# Reading the interface between a minibinder and a Rubrivirga marina peptidase

Target, a peptidase A2 domain-containing protein from Rubrivirga marina: MPLAGCEVPVSGEPSRIEAPADSSGIAFSLEGPGGAAIVVPVSINGGPERPFVLDTGATLTCLDAAVADSLDLPSRPGVRGTGAGIGGVGSVGIVQADSFRVGDVTAYDLTICTLDLSAIEGVGLEADGLVGLNFLTSFRVGLDFETQTLTLAP

Starting binder, 65 residues: MRLDLTFEPYRPPDGSSRSEILTKRPGDTLYDVLLEAARRARNDDDEVVVRVPASAPLRIVVRLR

The two are predicted to dock like this:
């Protein structure tokens, strides 16, 4: 029953998208039970790449709360939501990433929902977050399962 | 298998043609929903519409390429 989104009173859209005209895409992996999690590397605020699951069921992009704390991402005061991750209902925070990069595509000032994702580690899936609709809706999204390549075309 | 996903504003039913409609519920993986969409699309011109209840103003249009 996990709900991968948050209900919040604010728009989660980035302030700007930067994408090259000739993006070659990025490799994804299939992980977790049955190979059913589509995992892509994501860099937050220019940091090291972290595994994220593509999840069009999430209205907001989500990040594991402990990871968000370790990155000291600024919270949005007065903005709280309720949501459920893959493993159940948990408390959520609302933070902002200065940059959120997938391959050579970067979203700036992206609103991120934080929640406890520890349940997904219990099924052998290591992911730090979920790539949600507030990032994906700017693109025509290509998924090539033969080459395991994600493309994001504005 | 190659899939293209685009995001469209929600539109009310209008009796228009061949949209297959799937619902992606909490707990469904995107991969499994996309496999089902691909099974329902029979050729390159087919579109399968995926509703995501948490994003009611948007639909996901899936095309098999």
């Amino acid at each position: 029953m996990p709900l991968a989104g948050c209900e919040v009173p604010v728009s989660g859209e980035p302030s700007r998208i930067e994408a090259p005209a000739d993006s070659s895409g990025i490799a994804f992996s299939l992980e977790g039970p049955g190979g059913a999690a589509i995992v892509v590397p994501v860099s937050i605020n220019g940091g090291p790449e972290r595994p994220f699951v593509l999840d069009t069921g999430a209205t907001l992009t989500c990040l594991d709360a402990a990871v968000a704390d370790s990155l000291d991402l600024p919270s949005r005061p007065g903005v709280r939501g309720t949501g459920a991750g893959i493993g159940g209902v948990g408390s959520v925070g609302i933070v902002q990433a200065d940059s959120f990069r997938v391959g050579d595509v970067t979203a700036y000032d992206l609103t991120i929902c934080t929640l406890d994702l520890s349940a997904i580690e219990g099924v052998g899936l290591e992911a730090d977050g979920l790539v949600g609709l507030n990032f994906l809706t700017s693109f025509r999204v290509g998924l090539d399962f033969e080459t395991q390549t994600l493309t994001l075309a504005p | 298998m190659r899939l293209d996903l685009t995001f469209e504003p929600y539109r009310p039913p209008d009796g228009s043609s061949r949209s297959e409609i799937l619902t992606k519920r909490p707990g469904d993986t995107l991969y499994d929903v996309l496999l089902e969409a691909a099974r329902r699309a029979r050729n390159d011109d087919d579109e399968v519409v995926v509703r995501v209840p948490a994003s009611a103003p948007l639909r996901i249009v899936v095309r098999l390429r």

The binder's first strand pairs with the target strand running from Arg140 to Asp144. Binder Phe7 rests on target Leu133, Leu136, Thr137 and Val141. Binder Leu30 and Tyr31, on a helix, cover a patch around target Ile38, and binder Lys24 forms a salt bridge with target Asp55.

All structures and outcomes here are computed: a prediction, not an experiment, decides each comparison. Each mutant is made from and compared with the reference, the best design so far. Mutations always refer to the binder.

## F7W/K24I/I60T

Problem: Does F7W/K24I/I60T compromise predicted binding?

Solution: Yes, severely. No reliable complex emerges, so explanations are inferences. Tryptophan may crowd the site of binder Phe7, isoleucine cannot keep the salt bridge to target Asp55, and threonine offers target Thr56 less nonpolar surface than binder Ile60 does.

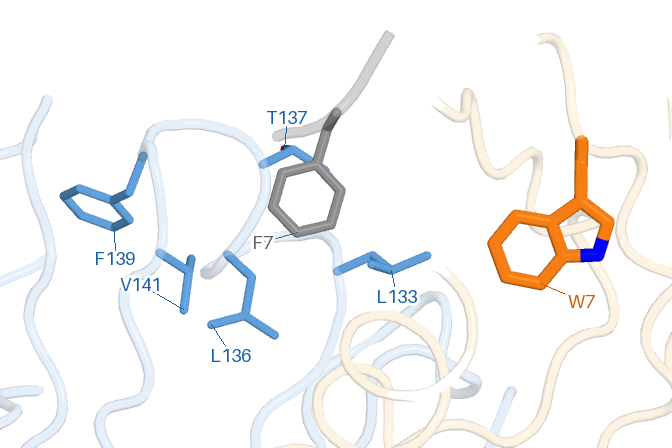
F7W overlaid on the reference pose near target Leu133, Leu136, Thr137 and Val141, with the old side chain gray, the new orange and target residues blue. Throughout, dashed lines are the polar contacts of just the one model drawn; some don't hold up in repeat predictions, and the text doesn't count them.

## L5I/G27D/S55E

Problem: Summarise the predicted binding consequence of L5I/G27D/S55E.

Solution: Essentially unaltered binding, so the reference stays. Like leucine, binder Ile5 hydrogen-bonds through its backbone to target Val141 and packs against target Leu143. Neither new acid makes a lasting contact. Salt bridges to target Asp55, Arg140 and Glu146 disappear, suggesting that they contribute little.

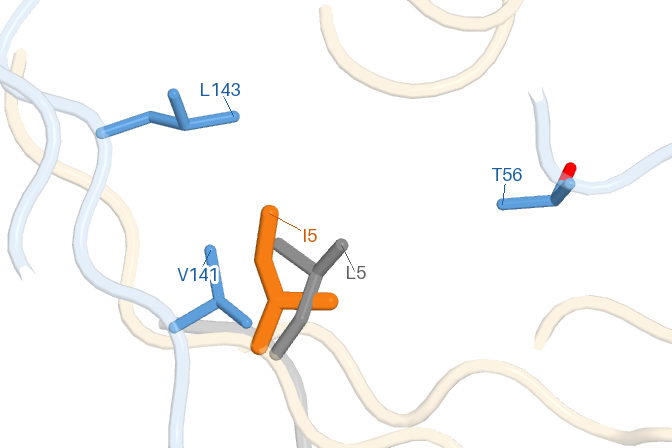
L5I beside target Val141 and Leu143.

## E20S/K24Q/L58R

Problem: Is E20S/K24Q/L58R predicted to bind more tightly than the reference?

Solution: Yes, and it becomes the reference. Binder Gln24 trades the salt bridge with target Asp55 for a hydrogen bond to target Thr56. Binder Arg58 packs against and hydrogen-bonds to target Thr137, which leucine only grazes. Position 20 stays off the interface. The new hydrogen bonds plausibly help, though neither is tested alone.

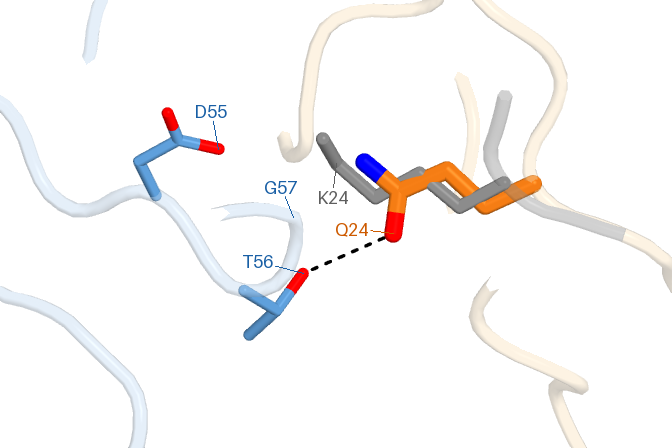
K24Q beside target Asp55, Thr56 and Gly57.

## L3F/L30P/R58V

Problem: Does L3F/L30P/R58V make a better or a worse predicted binder?

Solution: A worse one. Binder Phe3 keeps its strand pairing and reaches target Phe145, but binder Met1 loses its packing there. Binder Pro30 touches target Asp55 instead of Ile38, Leu54 and Thr56, and may distort its own helix. Binder Val58 cannot make arginine's hydrogen bond to target Thr137.

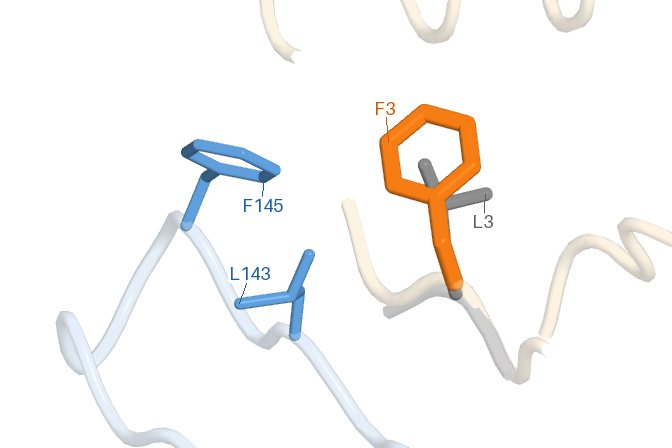
L3F beside target Leu143 and Phe145.

## Y31R/D32S/R58A

Problem: Is Y31R/D32S/R58A expected to bind more strongly or more weakly?

Solution: More weakly. Binder Arg31 retains tyrosine's packing on target Leu30, Ala36, Ile38 and Phe145, and adds hydrogen bonds to the backbone of target Gly34 and Gly35. Binder Ser32 gives up a faint touch on target Ala36, and Ala58 loses target Thr137. That last loss, or a charge on a nonpolar patch, may outweigh the added bonds.

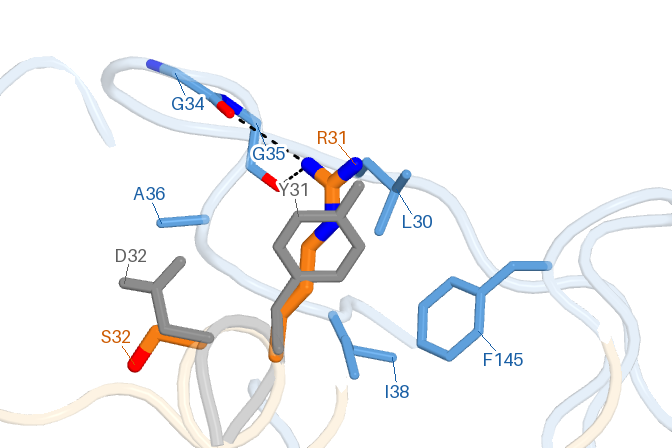
Y31R/D32S near target Gly34, Gly35, Ala36, Ile38 and Phe145.

## L5I/F7Y/L30A

Problem: Could L5I/F7Y/L30A boost predicted affinity?

Solution: No, it likely reduces it. Binder Ile5 packs on target Val141 and Leu143, but Tyr7 loses target Val141, and Ala30 is too short to reach target Ile38. Since L5I is tolerated in an earlier mutant, suspicion falls on the other two mutations.

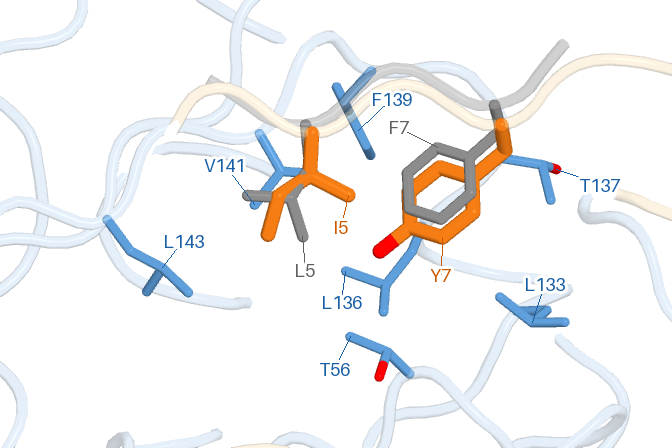
F7Y/L5I near target Leu133, Leu136, Thr137, Val141 and Leu143.

## T6Y/F7M/R65H

Problem: Does T6Y/F7M/R65H compromise modelled binding?

Solution: Yes. Binder Tyr6 lies against target Arg140, as threonine does, and position 65 remains out of contact. Binder Met7 keeps target Leu133 and Thr137 but loses Leu136 and Val141. A flexible chain probably fills this site less well than a flat ring.

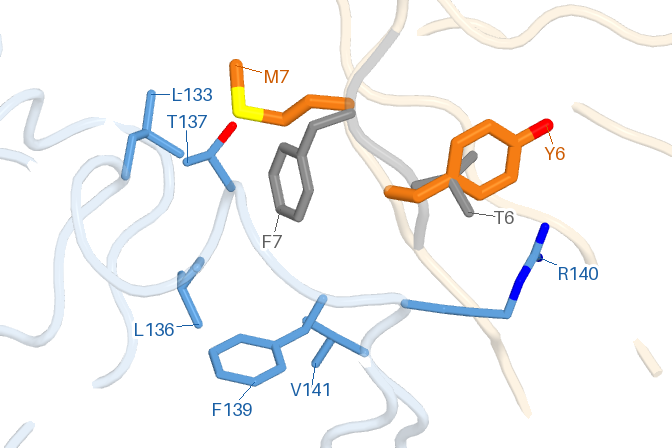
F7M/T6Y near target Leu133, Leu136, Thr137, Arg140 and Val141.

## T29P/A41L/R51N

Problem: What is the predicted effect of T29P/A41L/R51N on binding?

Solution: Enhanced binding, making this the reference. The contacts do not explain it: binder Pro29 sits on target Ala36 as threonine does, positions 41 and 51 have no lasting contact, and binder Leu30 even loses target Leu54. Proline may stiffen the approach to the helix.

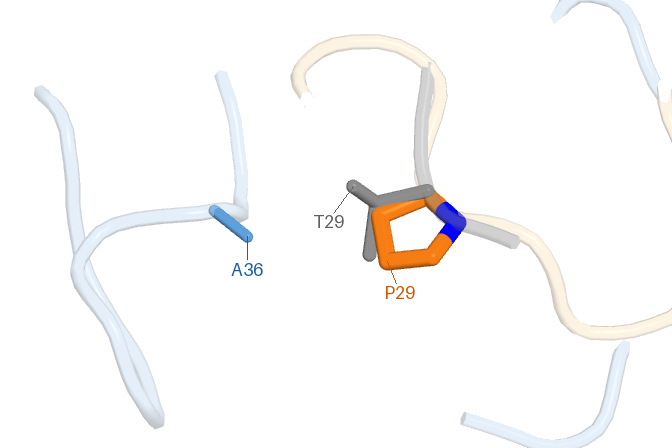
T29P beside target Ala36.

## F7N/L30R

Problem: Does F7N/L30R bind more tightly in the prediction?

Solution: No, it is predicted to bind far more weakly, with no dependable pose. Binder Phe7 normally covers target Leu133, Leu136 and Thr137, while binder Leu30 covers target Ile38 and Thr56. Polar replacements probably undermine both hydrophobic anchors.

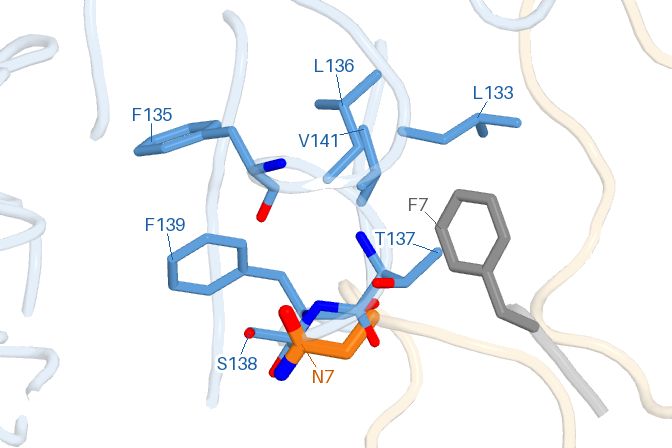
F7N overlaid on the reference pose near target Leu133, Leu136 and Thr137.

## L3T/L5Q/G27D

Problem: Assess whether L3T/L5Q/G27D gives a better or a worse predicted binder.

Solution: A much worse one, whose placement is uncertain. Binder Leu3 and Leu5 pair with target Leu143 and Val141 through backbone atoms, but nonpolar side chains may be needed to support that pairing. G27D, near target Leu3, is less suspect because an earlier mutant tolerates it.

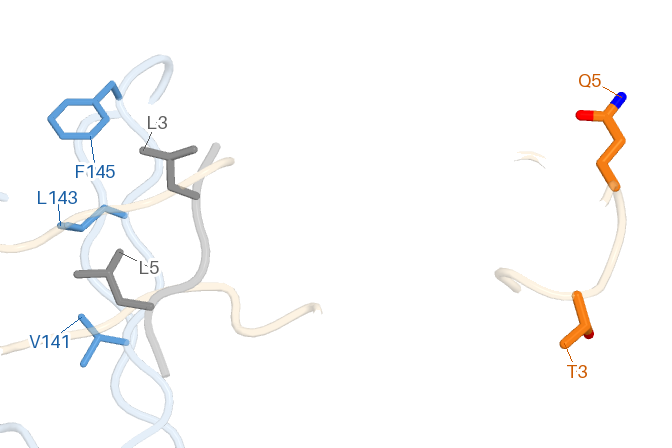
L5Q/L3T overlaid on the reference pose near target Val141, Leu143 and Phe145.

## L5E/F7Y/V52I

Problem: Is L5E/F7Y/V52I a stronger or weaker predicted binder?

Solution: Far weaker, and no convincing complex forms. Binder Glu5 would put a charge beside nonpolar target Val141, and Tyr7 would add a hydroxyl near target Leu136. V52I modestly enlarges a residue that skims target Thr56 and Gly57. The earlier F7Y mutant still docks, which points toward the glutamate without proving it responsible.

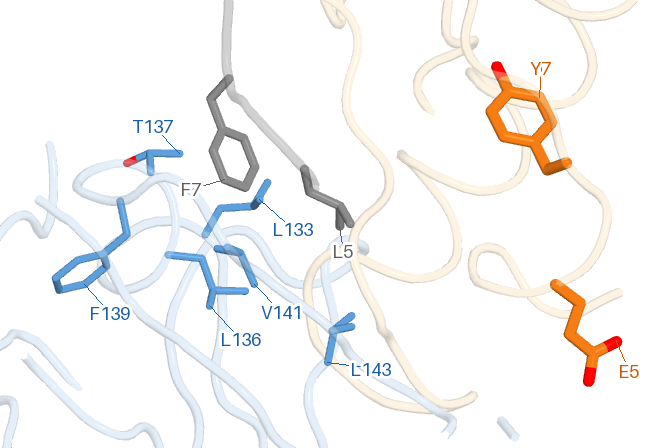
F7Y/L5E overlaid on the reference pose near target Leu133, Leu136, Val141 and Leu143.

## Y10A/Q24A/V48D

Problem: Could Y10A/Q24A/V48D raise the expected affinity?

Solution: No, it likely lowers it sharply, and the pose becomes unreliable. Binder Ala24 cannot make glutamine's hydrogen bond to target Thr56. Binder Tyr10 and Val48 have no lasting target contact, so replacing them may instead harm the fold, particularly by putting aspartate in a strand.

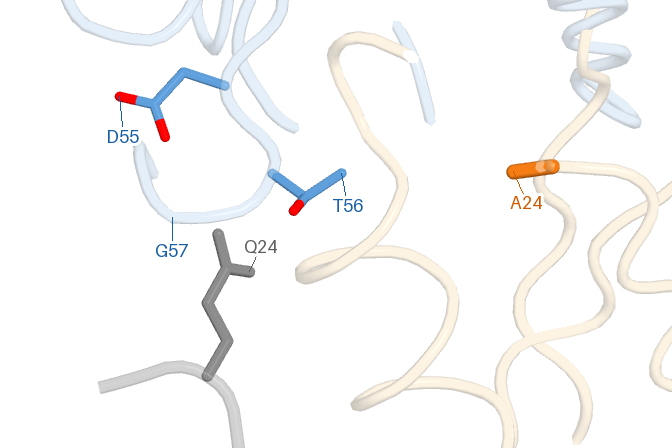
Q24A overlaid on the reference pose near target Asp55, Thr56 and Gly57.

## R2A/F7A/R58Q

Problem: Does R2A/F7A/R58Q impair predicted binding?

Solution: Yes, greatly. Binder Ala2 loses target Asp144, Ala7 loses target Leu133, Leu136 and Thr137, and Gln58 lacks arginine's hydrogen bond to the backbone of target Thr137. The binder shifts, also giving up packing on target Thr56 and Thr59. Removing the ring is a plausible main cause.

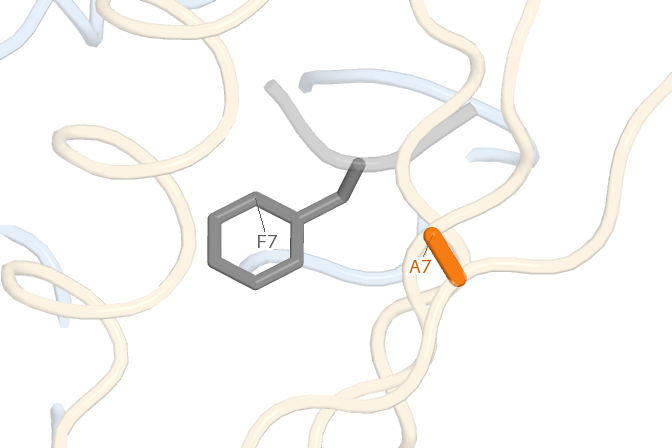
F7A with the old binder overlaid on the new pose, where no target residue is near enough to draw.

## M1R/Y31W

Problem: Summarise what M1R/Y31W does to computed binding.

Solution: It reduces it. Binder Met1 packs on target Phe145 and pairs with its backbone, whereas Arg1 lies against target Glu146. Binder Trp31 keeps target Leu30, Ala36 and Phe145 but loses Ile38. A new hydrogen bond from binder Arg2 to target Thr151 apparently fails to compensate.

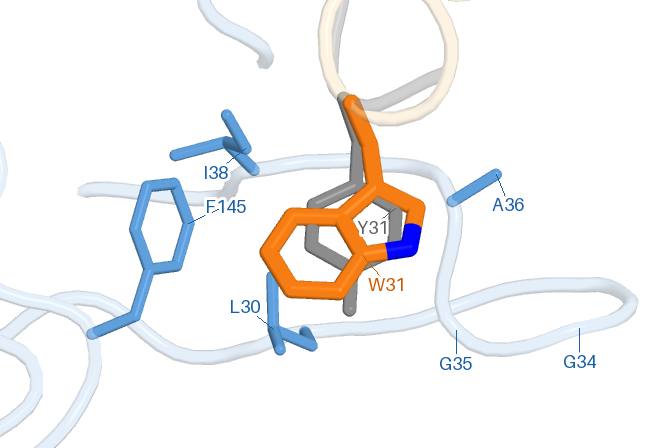
Y31W near target Leu30, Ala36, Ile38 and Phe145.

## L30A/Y31L

Problem: Is L30A/Y31L expected to hold the target more tightly?

Solution: No, predicted binding is weaker. Binder Ala30 loses target Ile38 and only brushes Thr56, while binder Leu31 no longer reaches target Leu30. Binder Pro29 and Leu34 also lose their packing on target Ala36 and Phe145, respectively. Smaller side chains seem to leave this patch underfilled.

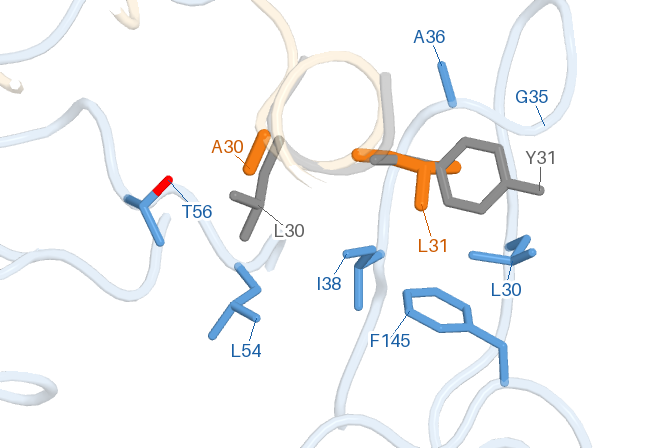
Y31L/L30A near target Leu30, Ala36, Ile38, Thr56 and Phe145.

## V52L/P57S

Problem: Does V52L/P57S yield a better or a worse predicted binder?

Solution: A better one, which becomes the reference. Valine only skims target Thr56 and Gly57, but the longer binder Leu52 packs on target Leu133. Binder Ser57 makes no lasting contact. Binder Phe7 and Gln24 gain packing on target Thr56, and binder Leu5 on target Leu143. Closer packing plausibly outweighs losses that include the hydrogen bond from binder Arg58 to target Thr137.

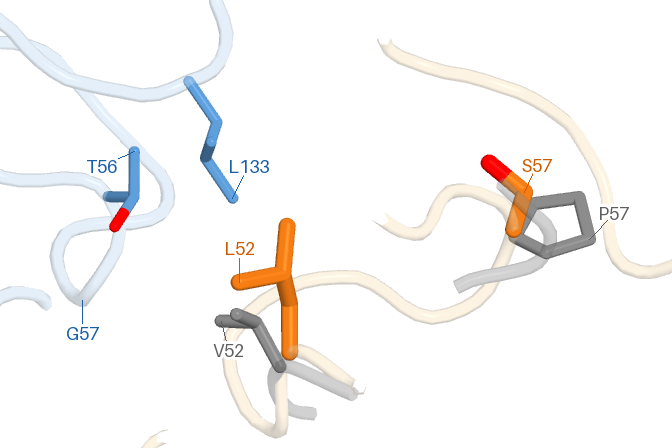
V52L/P57S near target Thr56, Gly57 and Leu133.

## R2L/L30T

Problem: Is R2L/L30T stronger or weaker in modelled binding?

Solution: Much weaker. Binder Leu2 still touches target Asp144 but cannot form arginine's salt bridge. Binder Thr30 loses target Ile38 and Thr56, and the whole binder moves. The pattern at position 30 suggests that losing leucine matters most.

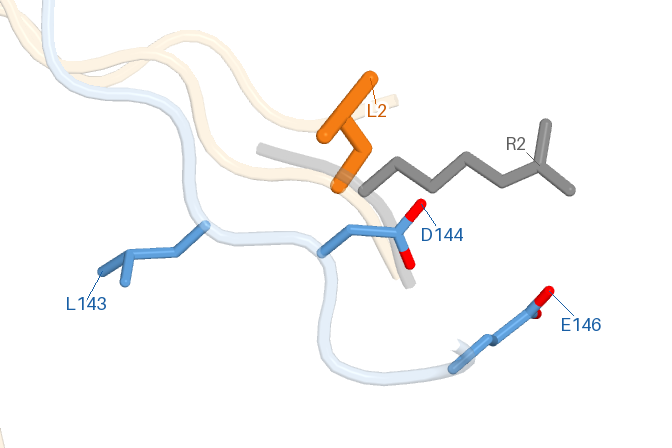
R2L beside target Leu143, Asp144 and Glu146.

## T6E/E36A/S55D

Problem: Could T6E/E36A/S55D boost computed affinity?

Solution: No, it likely reduces it. Binder Glu6 packs on target Arg140 as threonine does, without forming a salt bridge. Position 36 stays out of contact, and binder Asp55, like serine, only grazes target Leu133. Binder Arg2 loses its salt bridge to target Asp144, but other contacts appear, leaving the cause unclear.

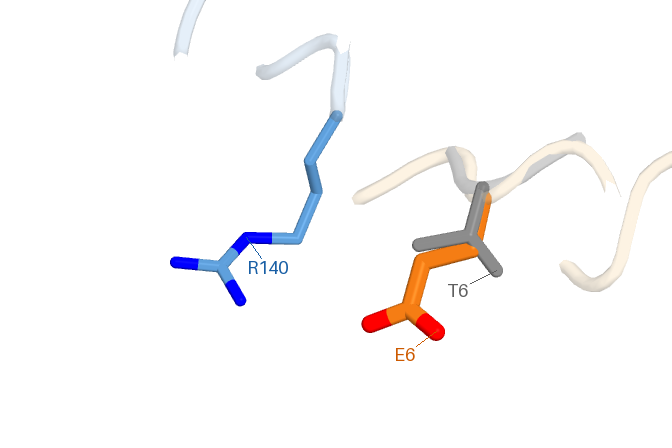
T6E beside target Arg140.

## What this target wants from a binder

The best design carries E20S/K24Q/T29P/A41L/R51N/V52L/P57S/L58R. It is predicted to bind far better than the start, with a confidently modelled interface.

Final sequence: MRLDLTFEPYRPPDGSSRSSILTQRPGDPLYDVLLEAARRLRNDDDEVVVNLPASASRRIVVRLR

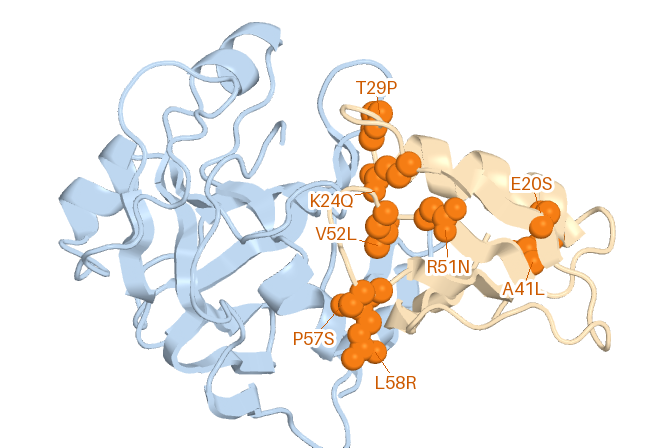
The final complex, with the target pale blue, the binder pale orange and side chains that differ from the start as orange spheres.

The predictions favor a binder strand paired with target Val141, Leu143 and Phe145, with nonpolar residues at binder positions 1, 3 and 5. Binder Arg2 and Asp4 add salt bridges to target Asp144 and Arg140, though these come and go and seem secondary.

They also favor closely fitted anchors: binder Phe7 against target Leu133, Leu136 and Thr137, binder Leu30 against target Ile38 and Thr56, and binder Tyr31 across target Leu30, Ala36, Ile38 and Phe145. Every mutant altering one of these fares worse, although always with other mutations present.

Around the anchors, the favored design has glutamine at 24 to hydrogen-bond with target Thr56, proline at 29 on target Ala36, and leucine at 52 to reach target Leu133. Binder Arg58 is retained, but its hydrogen bond appears dispensable. The predictions argue against shrinking or enlarging the anchors, making them more polar, or putting polar side chains at binder positions 3 and 5.